The surface under review is a set of helices and adjoining loops on a bacterial TetR family transcriptional regulator, where hydrophobic and aromatic side chains lie among polar and charged ones. The binder is a 116-residue nanobody, numbered sequentially rather than by an antibody scheme; CDR1, CDR2 and CDR3 are its recognition loops.

Target: MSNLTLNQVVRESITEALLRLMRNKEFGKIKIKEITDLAGVGRVSFYRNFGSKKEVVIQQLNEITKKWCCIHHDQLHGFKDYLPLLEELKPILVVLKMSNSTNLLYDYLYKSLLPKMDNPRKGYVLEMYAGMFFGIMNHWMRNGFKENQEELRDYLNCFDKYPLEKEIL

Starting binder: QVQLQESGGGLVQPGGSLRLSCAASGDINNILQMGWYRQSPGKQRELVATINLFGIKEHVYSVKGRFTISRENAKNAWYLQMNSLKPEDTGVYYCHADWNFDGESWGQGTQVTVSS

Modelled complex:
Amino acid sequence: MSNLTLNQVVRESITEALLRLMRNKEFGKIKIKEITDLAGVGRVSFYRNFGSKKEVVIQQLNEITKKWCCIHHDQLHGFKDYLPLLEELKPILVVLKMSNSTNLLYDYLYKSLLPKMDNPRKGYVLEMYAGMFFGIMNHWMRNGFKENQEELRDYLNCFDKYPLEKEIL
Amino acid sequence: QVQLQESGGGLVQPGGSLRLSCAASGDINNILQMGWYRQSPGKQRELVATINLFGIKEHVYSVKGRFTISRENAKNAWYLQMNSLKPEDTGVYYCHADWNFDGESWGQGTQVTVSS
């Protein structure tokens, strides 16, 4: 983590404020003024840092994911190796569920995996992986996050027999 | 805002190799995907290779098997290893980063020339 700038402090304050509001209010009903009031910043400072409240959430998802991948990238060889990322995402998943905005995670995963090139095989496979990760996350949330990582890996052993990512990854 | 700086271009004979480097600075936490584009003389800029945060790589068909994109997360850098270079690979190579929904950053470009 590099040194924090004044803009980074403002961004962190806005993010914290939005995530706190999402614990008590539907995402779509949260106003920018509520965020800036709670964060102690002006509306100009908000828009200087983010184009929308959706961007605040997406950038937070990206910061968590990037940090995790940076630490573990040499250990990531198959789909199941990404399952521990769910634990890192759990606090924000709780907030997304409480604010009825879990679709933002799917949007993030889709955009992050979307192929740049016109390659139909990769397009279907990558979107399938985004959907599988989202589906696993959804079921885990519906179960109250009861399963630990060992249980999740065990339940998903079917991918060991049919490793679809072998030809693509 | 993300700033990108390329290096590693040059003149090489057909069959030779070059390794391009791109270093990123600034708001690097916003980067979703990294890549390389090239612009050949008289042609439009085209995508050559990409790599995302999950390490998933794409290469355009004409360079598959010859070029390899890679990244070094600790240095906020990505690379293009170019082997078995052909005259048609000649062009200006640009590093590129996608960030947020609508943001992107470009390097200034580095010339690669493959001639006998």

Every structure and every shift in binding here is computed, and none has been checked by experiment. Each variant is built on the incumbent, the best design so far.

## Variant 1

With F54Y and I56R in CDR2, the binder's predicted affinity falls. Both edits add polarity, but neither the starting design nor the variant can be placed reliably on the target, so contacts offer no explanation.

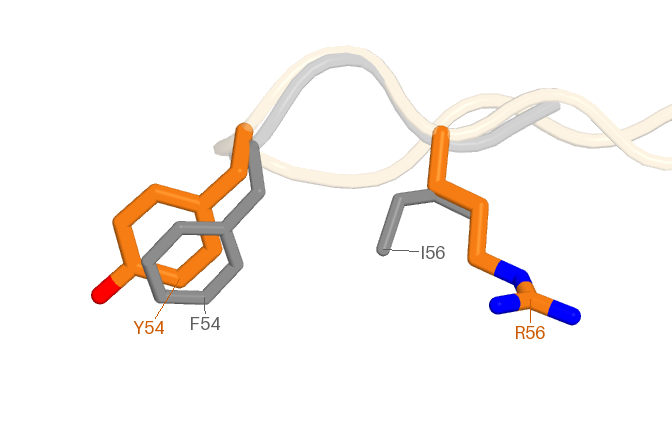
F54Y and I56R, with the old binder overlaid on the new pose, old side chains gray and new ones orange; target residues, blue in close-ups, are too distant to appear. These views use one predicted model apiece and draw its polar contacts as dashes; a bond that most other predictions lack is treated as absent in the text.

## Variant 2

The variant with N29D in CDR1 and L53F in CDR2 loses predicted affinity. Its placement is also uncertain, and the effects of the new charge and the new ring cannot be separated.

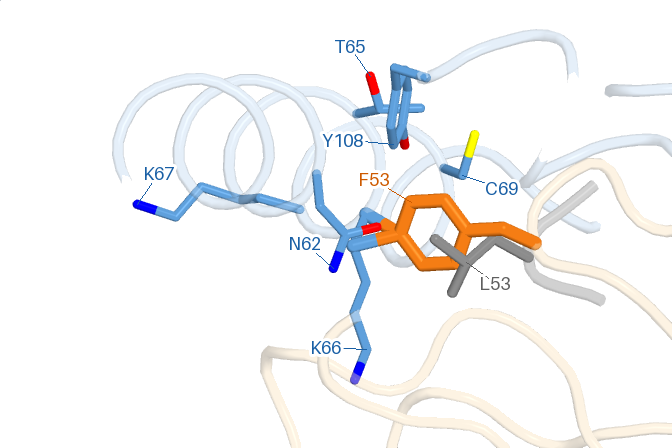
L53F beside target N62, T65, K66 and Y108.

## Variant 3

What I31T in CDR1 and L53E in CDR2 produce is weaker predicted binding. Two hydrophobic side chains turn polar, again with no dependable pose to interpret. The starting design remains the incumbent.

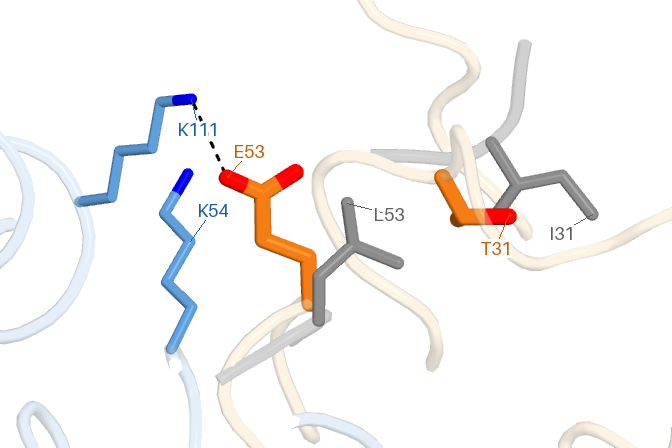
L53E and I31T with target K54 and K111, the old binder overlaid on the new pose.

## Variant 4

Swap in L32N in CDR1 and N100I in CDR3, and the design is predicted to bind more strongly. A credible pose emerges. Binder N32 hydrogen-bonds to target N62 and S112, while binder I100 rests against target I58, N62, Y108 and K111. An amide facing polar partners and a hydrocarbon covering helix surface both look well matched, though either could drive the gain. Both carry forward.

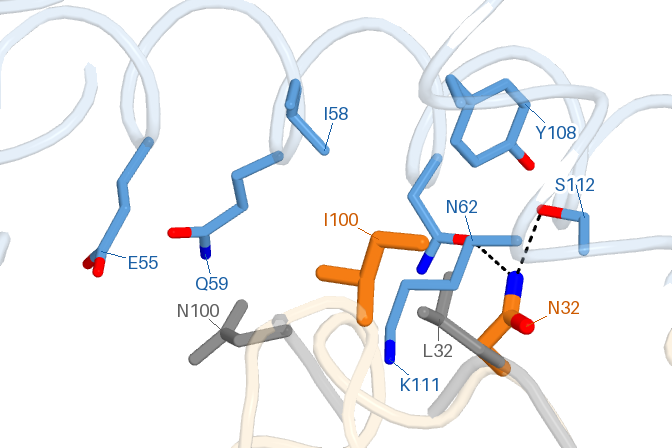
N100I and L32N among target I58, N62, Y108, K111 and S112.

## Variant 5

Here L53V in CDR2 raises predicted binding and is kept. Leucine and valine both lean on target K66. The backbone of binder I28 gains a hydrogen bond to that lysine, while binder N30 loses one to target Q59. The shorter side chain may let neighboring CDR1 settle differently.

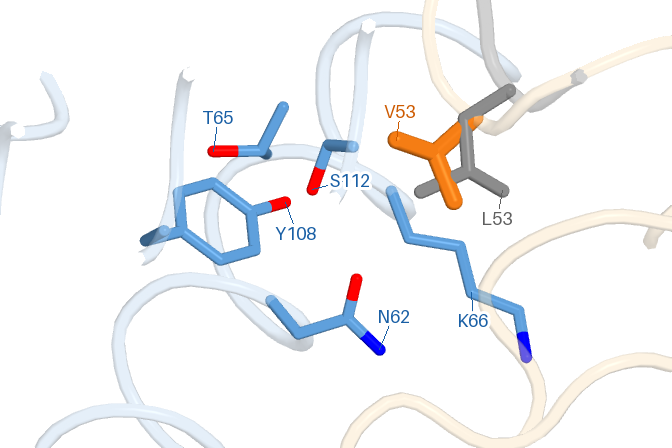
L53V beside target N62, T65 and K66.

## Variant 6

Relative to the incumbent, N29L and Q33V in CDR1 with K57R in CDR2 leave the modelled association about the same. Binder L29 adds contact with target E63, and position 33 still meets target K116. Binder R57 forms a salt bridge to target E167 and backbone hydrogen bonds with K166 and I168, but binder E58 leaves target P115. The added contacts bring no net benefit, and the incumbent stays.

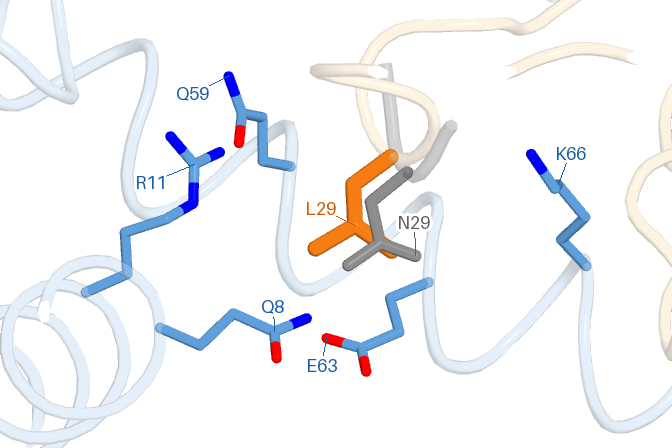
N29L near target R11, Q59, E63 and K66.

## Variant 7

With I31Y and N32S in CDR1 and V53Q in CDR2, predicted affinity falls. Binder position 31 keeps its backbone bond to target N62, but serine at 32 seems too short to retain the bonds to target N62 and S112. Binder Q53 picks up both partners, plus target Y108, without rescuing the variant.

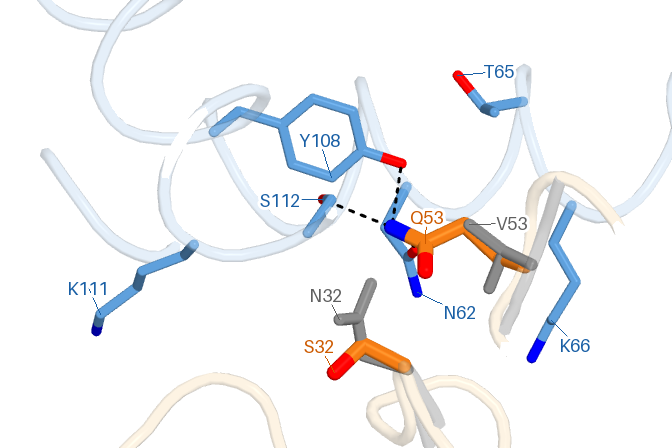
V53Q and N32S around target N62, K66, Y108 and S112.

## Variant 8

The variant with E58W in CDR2 and F101K in CDR3 loses a great deal of predicted affinity. In the incumbent, binder E58 holds the target loop from P115 to M117, and binder F101 covers target E55, I58 and Q59. The variant has no reliable pose; added bulk at the first site or loss of the ring at the second could be responsible.

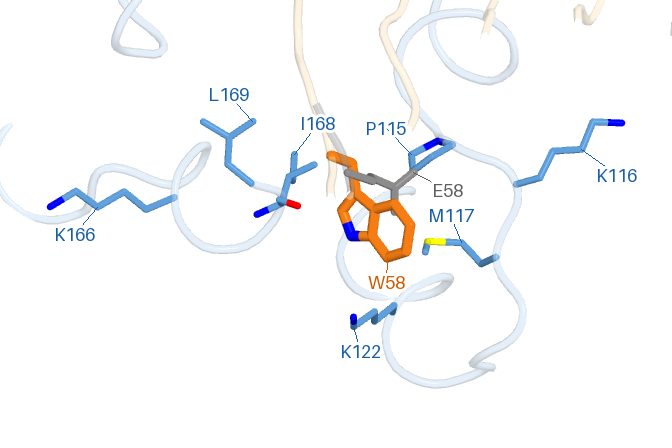
E58W near target P115, K116, M117 and I168.

## Variant 9

What N52R, V53R and E58R produce is far weaker predicted binding. The pose becomes uncertain, whereas binder N52 and E58 in the incumbent hydrogen-bond to the target backbone at S112 and K116, respectively. Three long, positive side chains in CDR2 plausibly crowd the site and repel target K66 and K116.

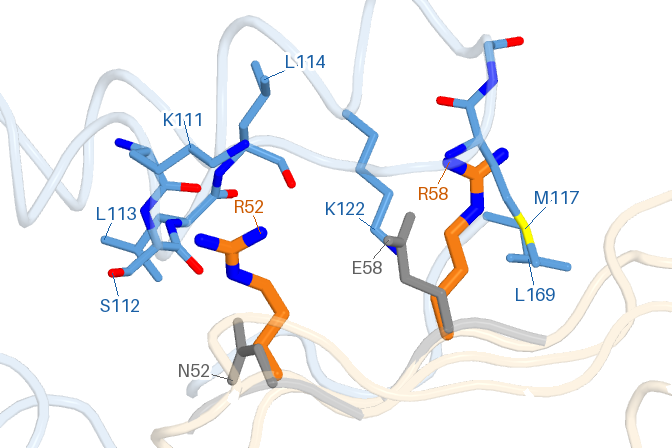
E58R and N52R overlaid on the earlier pose, near target K111, S112, M117 and K122.

## Variant 10

Swap in T50L, F54L and G55T, all in CDR2, and the design ends up a weaker predicted binder. Binder position 50 moves from target K116 to M117, and L54 lacks phenylalanine's contact with target S112. Binder T55 reaches target C69 and H73, but this apparently cannot offset the losses, which include part of binder E58's hold on the target loop.

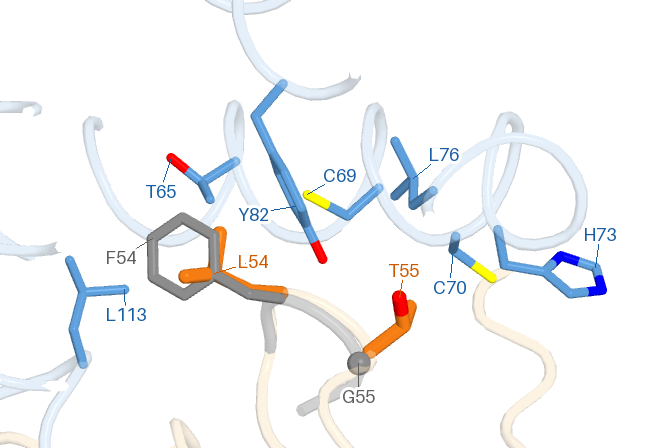
F54L and G55T beside target T65, C69, H73, Y82 and L113.

## Variant 11

Here G55W and H59Y in CDR2 raise predicted binding, and both enter the incumbent. Where glycine makes no lasting contact, tryptophan lies across target C69, C70 and H73. Binder position 59 only grazes target M117 before and after, so the broad indole ring is the likelier contributor, although no variant isolates it.

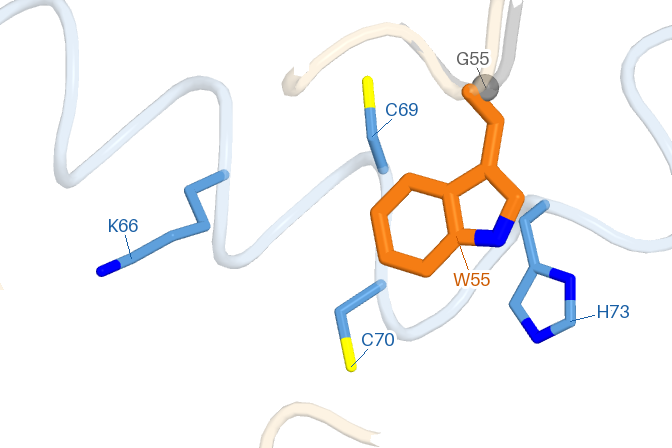
G55W with target K66, C69, C70 and H73.

## Variant 12

Relative to the incumbent, N29T in CDR1 hardly alters the predicted association. Threonine replaces glancing contacts with packing against target Q59 and a backbone hydrogen bond to target K66. These seem to add little, and the edit is dropped.

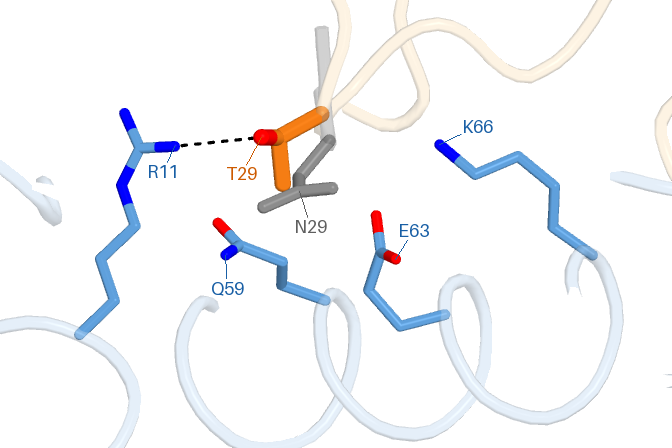
N29T among target R11, Q59, E63 and K66.

## Variant 13

With G26K in CDR1 and F54Y and K57D in CDR2, predicted affinity falls sharply. Binder positions 26 and 57 make little or no contact. Binder Y54 adds a hydrogen bond to target S112, while binder N32 loses its bonds to target N62 and S112 and turns to the K111 backbone. The new hydroxyl may disturb this polar network, though the charge changes could also matter.

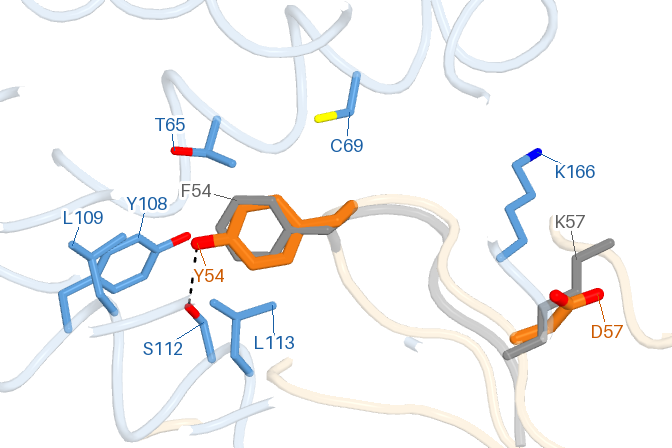
F54Y and K57D with target T65, S112, L113 and K166.

## Variant 14

The variant with G26S in CDR1 and F54L in CDR2 loses predicted affinity. Binder position 26 still makes no lasting contact. Leucine again falls short of target S112, and binder N32 loses its bond to target N62, suggesting that the phenyl ring fills this site better.

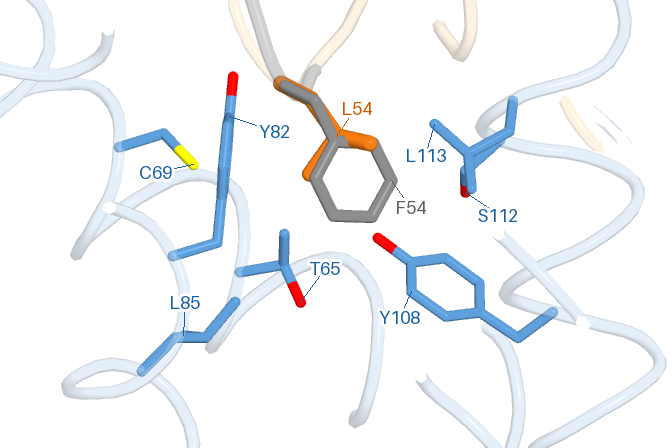
F54L among target T65, Y82, S112 and L113.

## Variant 15

What E58V in CDR2 produces is tighter predicted binding, and it carries forward. Glutamate's hydrogen bonds to the target backbone at K116 and M117 disappear; valine keeps target P115 and reaches K122, L126 and I168. This largely nonpolar patch probably suits a hydrocarbon better than a carboxylate, which is costly to remove from water.

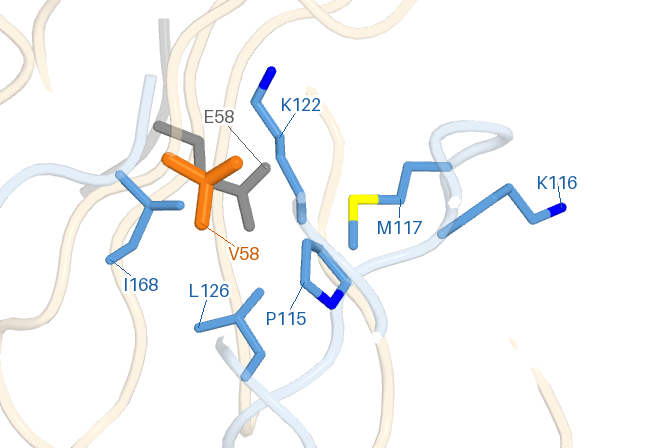
E58V beside target P115, K122, L126 and I168.

## Variant 16

Swap in V53Y in CDR2 and the design is expected to bind more weakly. Tyrosine keeps target K66 and adds C70, but binder N29, I31 and N32 lose hydrogen bonds to target Q59, K66 and N62, respectively. Bulk here appears to displace CDR1.

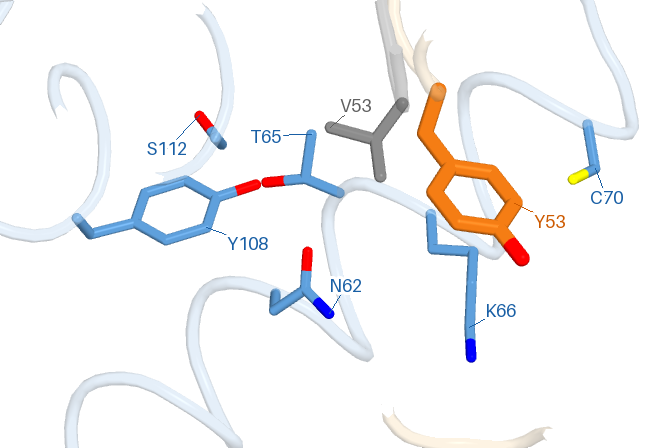
V53Y near target N62, T65, K66 and C70.

## Variant 17

Here N32Q and Q33V in CDR1 with V58F in CDR2 raise predicted binding, and all are kept. The pose shifts. Binder Q32 preserves the bonds to target N62 and S112, while V33 trades bonds to the target backbone for contact with target L114. Binder F58 settles against target L114, V125, Y129 and E167. Better hydrophobic burial is a plausible cause, but no single edit can take the credit.

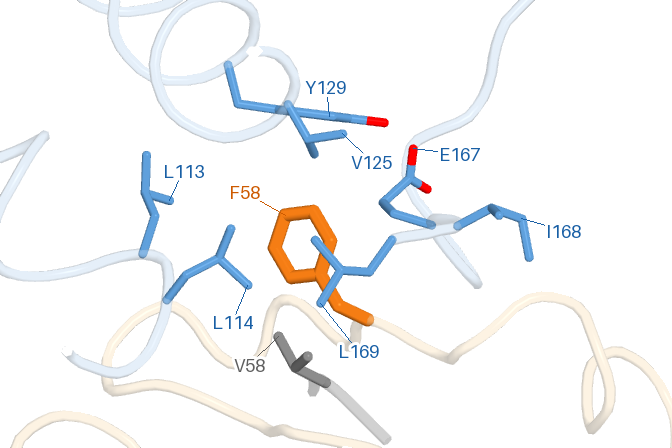
V58F among target L114, V125, Y129 and E167.

## The resulting design

Variant 17 is the best overall and is predicted to bind far better than the start. It carries L32Q, Q33V, L53V, G55W, E58F, H59Y and N100I.

Final binder: QVQLQESGGGLVQPGGSLRLSCAASGDINNIQVMGWYRQSPGKQRELVATINVFWIKFYVYSVKGRFTISRENAKNAWYLQMNSLKPEDTGVYYCHADWIFDGESWGQGTQVTVSS

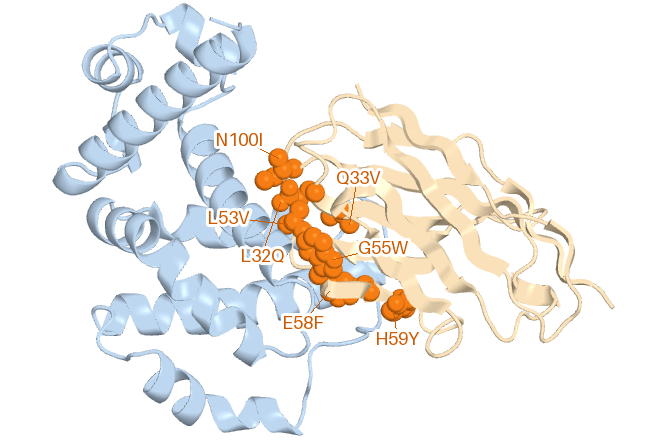
The whole final complex, with the target pale blue, the binder pale orange and side chains that differ from the start as orange spheres.

## What this target wants

The predictions favor a largely hydrophobic CDR2. Binder F54 sits among target T65, Y82, Y108, S112 and L113, W55 covers target C69, C70 and H73, and position 58 does well with valine or, in the final combination, phenylalanine. Binder K57 and Y59 pair with the target backbone around E167. In CDR3, nonpolar I100 and F101 cover the helix around target I58.

They also favor an amide at binder position 32 that reaches target N62 and S112, with a compact valine nearby at binder position 53. Several variants with weaker predicted binding lose that amide's bond to N62, even while gaining contacts elsewhere.

The clearest thing to avoid on the binder is tyrosine at 53. Leucine or tyrosine at 54, serine at 32, arginines at 52, 53 and 58 together, and E58W paired with F101K are also disfavored, though that evidence comes only from combined edits.